The target is a YopX protein domain-containing protein from Alphaproteobacteria, and the binder is a 63-residue miniprotein.

Target sequence: MKVVTEFHDDLSCEIEASKTEDVYHGIIKYSEFEVGQISGRDLGAVSAQFKIICVLVDAGGMVRHGIIMLGYHNGAFEGDVLLVDGEIIGEWTSDDEEWCHFTATDAAMVSCSAPSPWLLHDSIATWMRETSGEKDPA

Starting binder sequence: GREQFDRDLREVSRAMREAKARGDDRRALNIAAQYAFSLMSETDDADILDELADTLGRILKGQ

Modelled complex:
């Protein structure tokens, strides 16, 4: 059940209360595109998480698919790439042809490339899914 | 807890300010993002998260 929508420039967070659990969900959109989801015990927790994301985006980051590309909006067109748990997974750059390249930590070669930072975000998400094959610790 | 958060935030703030002082804005933002998402995964305390947002925002803006 929708409770409130919060806005910050092109970002928004649609906060909903779960009908079956004591939890709130926030659907984060950049313009019209869903870029992530957050959750918390109450409205204030979700709202504060969205505020943190807005701080990082204002500083030049972009969050999509649980992946954070730093240097996205601040004109640098290069930076570190992180997971939403804080792990640095590599870095990205742009070249003179406006192509963007992601190189995983300790990789000898570019891991994936795309013709824009927006599309590179998608390529990194795909690369992660194909490379890591995430498994439960047990 | 709150005591651990106060200590951790002080250390993170110091590291961020040191990076900014040497002109390493990339490092400061990286430290902020790493800590912020780590803390968000471990607590739902709205007051802690709100204080984190305010503190990181001030440092990243150069305050």
């Amino acid at each position: 059940m929708k409770v409130v929508t919060e806005f910050h420039d092109d970002l928004s967070c649609e906060i909903e209360a779960s009908k079956t659990e004591d939890v709130y969900h926030g659907i984060i959109k950049y313009s019209e595109f869903e870029v992530g989801q957050i959750s918390g015990r109450d409205l204030g927790a979700v709202s504060a998480q969205f505020k943190i994301i807005c701080v990082l985006v204002d500083a030049g980051g972009m969050v999509r698919h649980g992946i954070i590309m730093l240097g996205y909006h601040n004109g640098a067109f290069e930076g570190d790439v992180l997971l939403v748990d804080g792990e640095i997974i590599g870095e990205w750059t742009s070249d003179d042809e406006e192509w963007c390249h992601f190189t995983a930590t300790d990789a000898a070669m570019v891991s994936c490339s795309a013709p824009s930072p927006w599309l590179l975000h998608d390529s990194i998400a795909t690369w992660m899914r194909e490379t890591s094959g995430e498994k439960d610790p047990a | 807890g709150r005591e651990q958060f106060d200590r951790d935030l002080r250390e993170v703030s110091r590291a961020m300010r040191e990076a900014k002082a040497r002109g390493d804005d990339r490092r400061a933002l990286n430290i902020a993002a790493q800590y912020a998402f780590s803390l968000m995964s471990e607590t739902d305390d709205a007051d802690i998260l709100d204080e984190l947002a305010d503190t990181l925002g001030r440092i990243l803006k150069g305050q």

No binding was ever measured here: the structures and the effects of every mutation are computed predictions.

The first design carried two mutations, D44N and L56Q. In the starting binder, D44 sat in the loop between the second and third helices, against the target's G40 and R41, with a hydrogen bond to the backbone of R41. The binder's L56, on the third helix, only grazed the target's V55. Introduced into the binder, the pair gave a predicted affinity that was badly compromised, so the starting binder remained the best design so far. N44 now hydrogen-bonded to the target's D42 instead of R41, while Q56 still only grazed V55. Elsewhere, the binder's D54 lost its salt bridge with the target's K51. Losing the R41 bond may have contributed, but the two mutations were not separated.

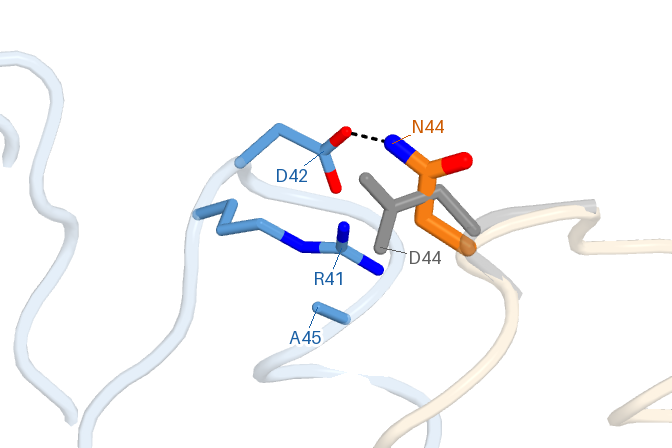
D44N near the target's R41, D42 and A45, with the old side chain in gray, the new one in orange and target residues in blue; the old binder is laid onto the new pose. These views use one predicted model apiece and draw its polar contacts as dashes; the text follows the consensus of the predictions, so the two can differ.

The next design combined F37L and L56I. F37, on the second helix, lay among the target's I53, L56, I68, V84 and D85; the binder's L56 made only slight contact with V55. Together, F37L and L56I probably improved binding, according to the prediction, and both were carried forward. L37 kept its contacts with the target's L56, I68 and V84 but gave up I53 and D85, while I56 now rested firmly against V55. That firmer nonpolar contact may have helped, though the pair was never split.

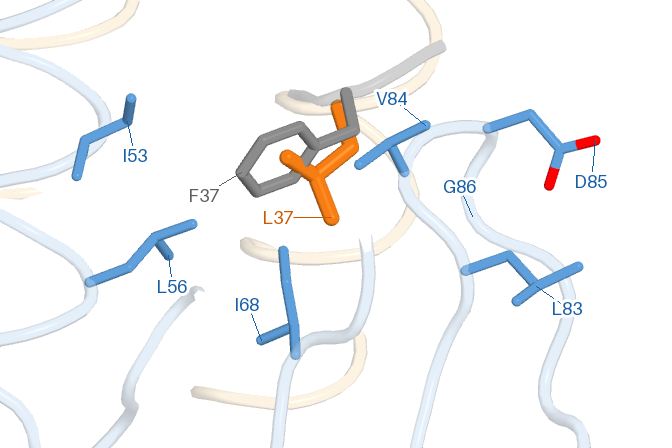
F37L beside the target's I53, L56, I68, L83, V84, D85 and G86.

D45E and A53D came next, added to that improved binder. D45, in the loop, had no lasting contact with the target. A53, on the third helix, sat against the target's K51 and I52. With both mutations introduced, the predicted affinity of the binder for the target fell sharply, and neither was kept. The model gave no dependable placement for the pair, so there were no new contacts to read. One plausible reason is that a charged side chain at 53 suits the nonpolar I52 poorly.

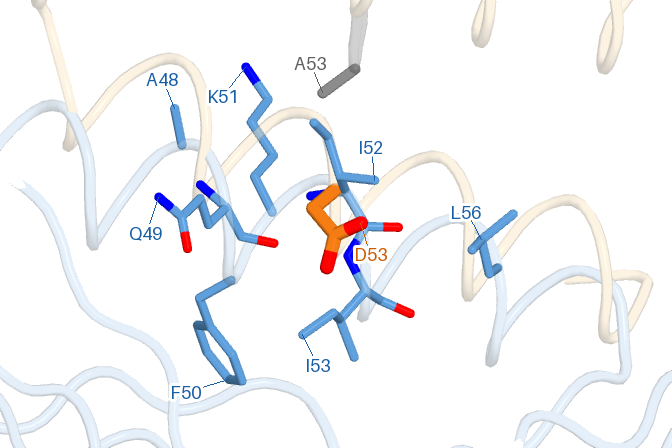
A53D near the target's A48, Q49, F50, K51, I52, I53 and L56, with the variant laid onto the earlier design's pose.

Another design paired D44Q with D50L. D44 still touched G40 and R41 and hydrogen-bonded to R41's backbone; D50, on the third helix, formed a salt bridge with the target's K51. Flag on D44Q with D50L: possible no-op for affinity, as predicted. The best design so far stayed unchanged. Q44 kept the bond to R41's backbone and touched G40 and A45. L50 lost the salt bridge but lay against A48 and K51, so new nonpolar contact may have offset the lost charge pairing.

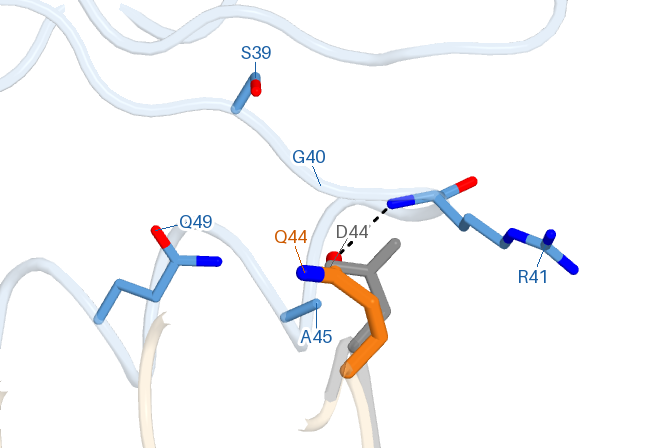
D44Q near the target's S39, G40, R41, A45 and Q49.

A53F was then tried alone, at the small third-helix position facing the target's K51 and I52. Introduced into the binder, A53F gave a predicted affinity that was heavily compromised, and alanine stayed. Again the model could not place the binder with confidence, so its contacts explain nothing directly. The bulk of the aromatic ring may simply have been too much for a place occupied by alanine.

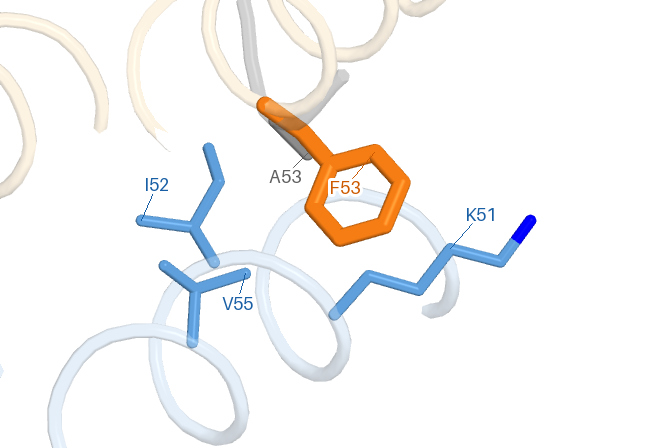
A53F near the target's K51, I52 and V55.

S38K and K61R followed. S38, on the second helix, just brushed the target's D85, and K61, near the end of the third helix, had no steady contact. S38K and K61R probably improved binding, in the model's estimate, and both joined the best design so far. K38 remained at the edge, lightly touching D85 and G86, and R61 still made no steady contact. Positive charge near the acidic D85 may have helped, but contacts this slight do not settle the matter, nor do they divide the credit.

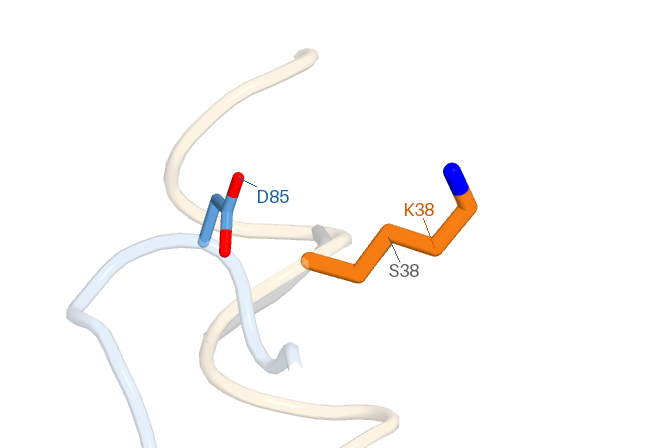
S38K beside the target's D85.

The next mutation was N30D. N30, on the second helix, hydrogen-bonded to the target's D80. With N30D introduced, the predicted affinity of the binder for the target fell, and asparagine was retained. D30 still lay against D80, but now with the same negative charge and no hydrogen bond, and the binder's Q34 lost its contact with L82. Repulsion between the two acids is a likely cause.

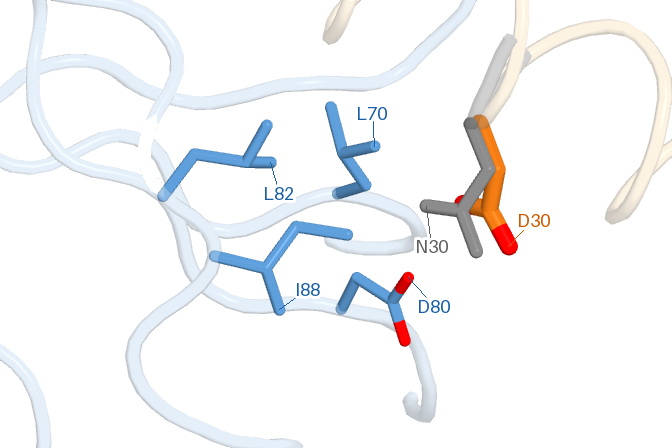
N30D near the target's L70, D80, L82 and I88.

D44Y returned to the loop, where D44 touched G40 and R41 and bonded to R41's backbone. Flag on D44Y: possible affinity loss, by prediction; D44 was kept. Y44 spread over S39, G40 and R41, and the binder's R26 gained a salt bridge with the target's E78, yet the hydrogen bond to R41 was gone. Its absence may have outweighed the added contact, which would fit the milder result for D44Q, where that bond survived.

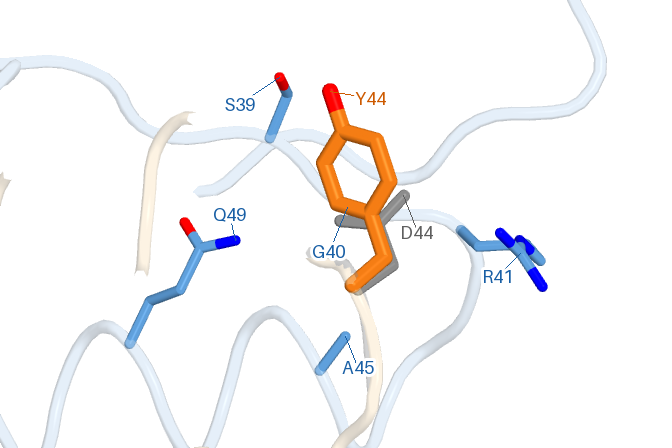
D44Y near the target's S39, G40, R41, A45 and Q49.

Q34D changed a second-helix residue that lay against the target's L82 and I88. Introduced into the binder, Q34D gave a predicted affinity that was strongly compromised, and it was dropped. D34 kept I88 but lost L82. Nearby, R26 exchanged its salt bridge with D80 for one with E78, and L37 picked up L82. A shorter, charged side chain was probably a poor substitute for glutamine beside these nonpolar residues.

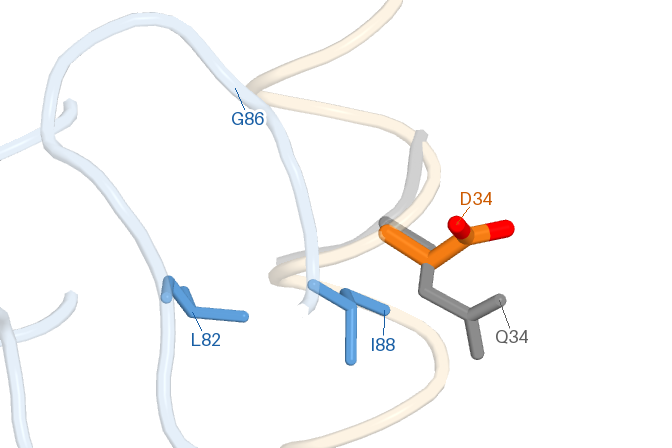
Q34D near the target's L82, G86 and I88.

L29Y altered another second-helix position, where L29 rested on the target's A59 and L70. L29Y probably impaired binding, on the model's reading, so leucine stayed. Y29 touched the same two residues, and the contact list therefore does not explain the drop. The added polar hydroxyl in a nonpolar setting is one possibility.

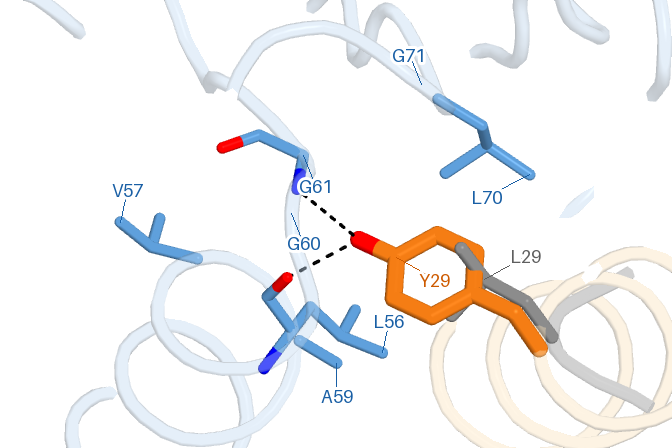
L29Y near the target's L56, V57, A59, G60, G61, L70 and G71.

A33L enlarged a small second-helix residue that faced the target's L56 and L70. With A33L introduced, the predicted affinity of the binder for the target fell a long way, and alanine was kept. L33 held both contacts and added L82. However, R26 lost its salt bridges with D80 and E91, and N30 lost its hydrogen bond to D80. The extra bulk may have disturbed these polar partners.

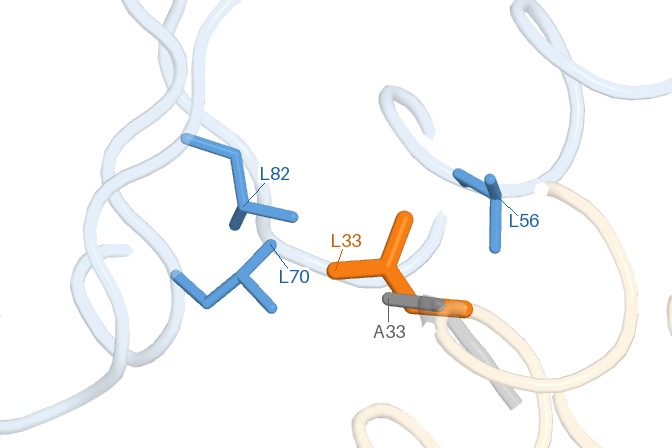
A33L near the target's L56, L70 and L82.

N30K and A33V were then introduced together. N30 had its hydrogen bond to the target's D80; A33 had its contacts with L56 and L70. Flag on N30K with A33V: possible affinity loss, and a large one as predicted. Neither was carried forward. K30 lay against L82 rather than pairing with D80, and V33 touched L56 and I68 but not L70. Q34 also lost L82, and L37 lost L56. The lost hydrogen bond may have mattered, though the harm cannot be assigned to either mutation.

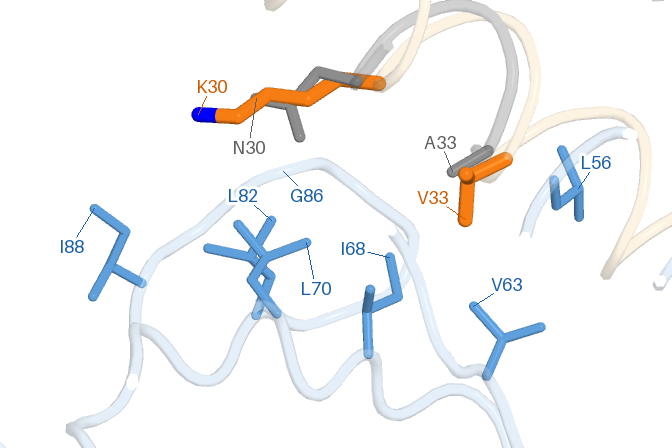
A33V and N30K near the target's L56, V63, I68, L70, L82, G86 and I88.

D44Y appeared again, this time with L60Y. D44 made its usual loop contacts with G40 and R41, and L60, late in the third helix, lay against the target's A59. Introduced into the binder, the pair gave a predicted affinity that was severely compromised, and the best design so far was unchanged. No trustworthy placement emerged for either tyrosine, so the contacts offer no explanation for the size of the drop.

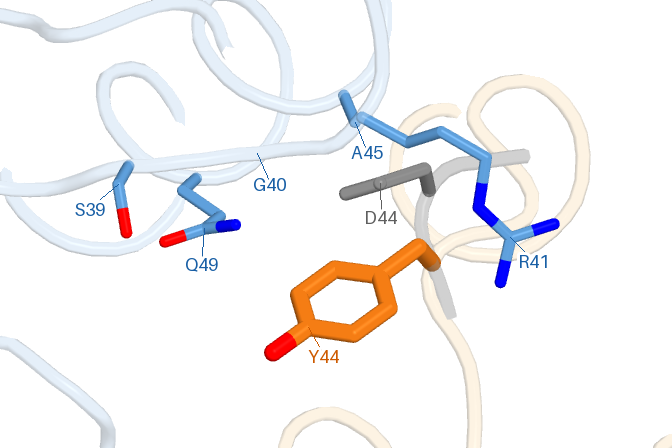
D44Y, from the design that also carried L60Y, near the target's S39, G40, R41, A45 and Q49.

A53V tested a modest enlargement at the third-helix position against K51 and I52. A53V probably impaired binding, the prediction suggested, and alanine remained. V53 touched the same two target residues, and L49 gained A48, but D54 lost its salt bridge with K51 and L60 lost A59. Even valine's small extra bulk may have shifted the neighboring contacts.

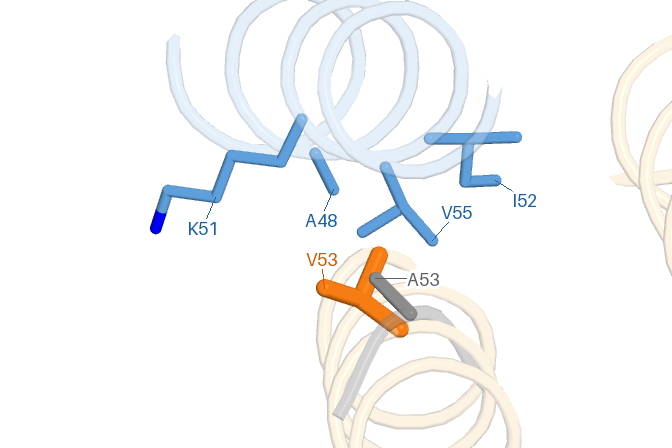
A53V near the target's A48, K51, I52 and V55.

A46L and L60Y came as a pair. A46, near the start of the third helix, touched the target's G44, and L60 touched A59. With both introduced, the predicted affinity of the binder for the target fell steeply, and both were set aside. L46 still met G44, and Y60 kept A59 while gaining a hydrogen bond to its backbone. Meanwhile, L49 exchanged I52 for A48, and Q34 lost L82. Added bulk may have cost those contacts, but which mutation was responsible is unknown.

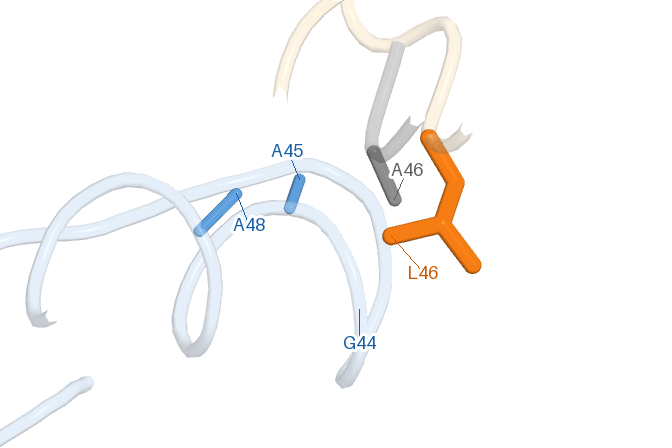
A46L near the target's G44, A45 and A48.

N30S revisited the residue that hydrogen-bonded to the target's D80. Flag on N30S: possible affinity gain, as predicted, and serine was carried forward. S30 kept the hydrogen bond to D80. Around it, R26 gained a salt bridge with E78 and L37 gained contact with L82. A small, uncharged polar side chain seems to suit this spot, perhaps by leaving its neighbors room.

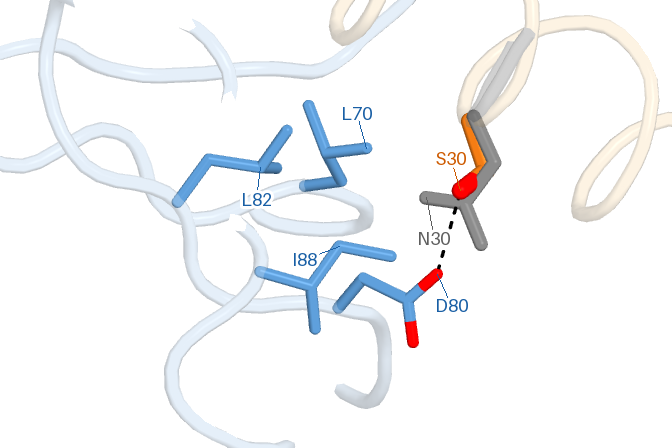
N30S near the target's L70, D80, L82 and I88.

Q34K and M40E then changed two second-helix residues. Q34 lay against L82 and I88, and M40 against Q49, I52 and I53. Introduced into the binder, the pair gave a predicted affinity that was badly compromised, and neither was kept. K34 lost L82, E40 lost I53, and L37 let go of both L56 and I68. Charge placed against largely nonpolar surroundings is a likely problem, though the two effects were not separated.

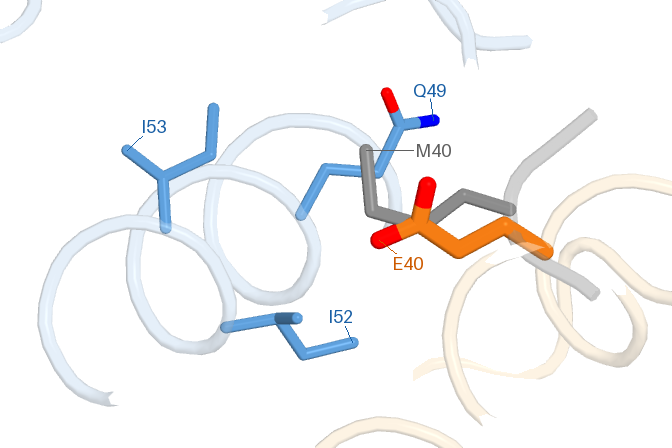
M40E near the target's Q49, I52 and I53.

The last mutation was L29F, at the position resting on the target's A59 and L70. L29F probably made no difference to binding, by the model's estimate, and leucine was retained. F29 reached L56, G60 and G61 as well, while A33 lost L56. The wider contact may have been balanced by that loss.

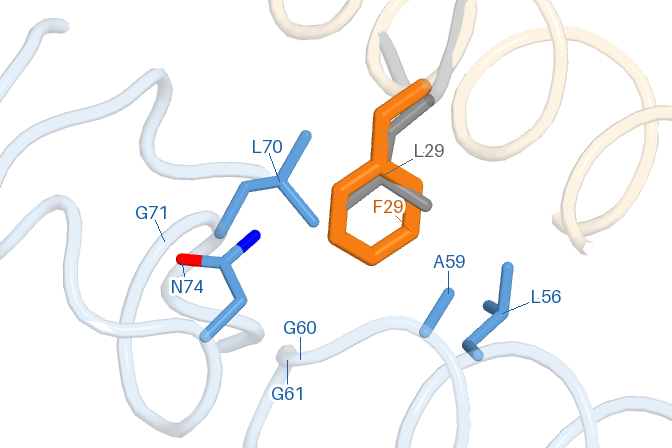
L29F near the target's L56, A59, G60, G61, L70, G71 and N74.

The best design overall was therefore the one completed by N30S, carrying F37L, L56I, S38K, K61R and N30S. Its predicted affinity was far better than that of the starting binder.

Final binder sequence: GREQFDRDLREVSRAMREAKARGDDRRALSIAAQYALKLMSETDDADILDELADTIGRILRGQ

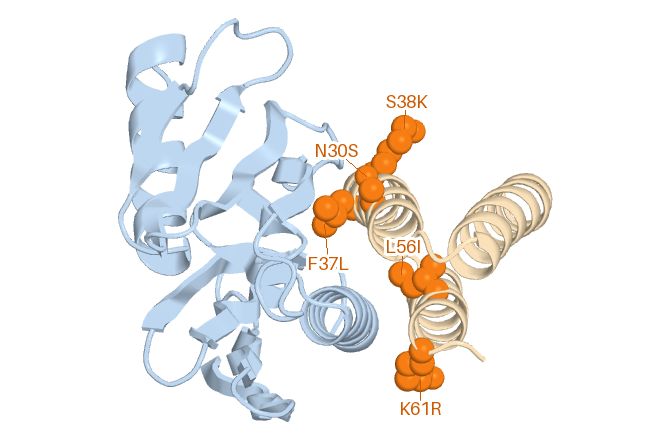
The whole final complex, with the target in pale blue, the binder in pale orange and the side chains that differ from the start as orange spheres.

For this target, the predictions favored a second helix with nonpolar side chains at 29, 37 and 40, facing the target's hydrophobic patch, and R26 beside its acidic E78, D80 and E91. Position 30 favored a small, uncharged polar residue that could hydrogen-bond to D80; an acid there was unfavorable. Position 34 favored glutamine over aspartate, and lysine also did poorly, though only alongside M40E. Alanine was favored at 33 and 53, where every larger replacement tried scored worse in prediction, the valine at 33 only in company with N30K.

In the loop, position 44 favored a side chain able to hydrogen-bond to R41's backbone, as aspartate and glutamine did. On the third helix, D50 and D54 paired with the target's K51, though D50 may be replaceable, since D50L was tolerated alongside D44Q. Leucine at 60 looked safer than tyrosine, with the caveat that tyrosine was only tried in combination. Above all, the predictions advised against bulk where the helices sit close to the target, and against charge facing its nonpolar residues.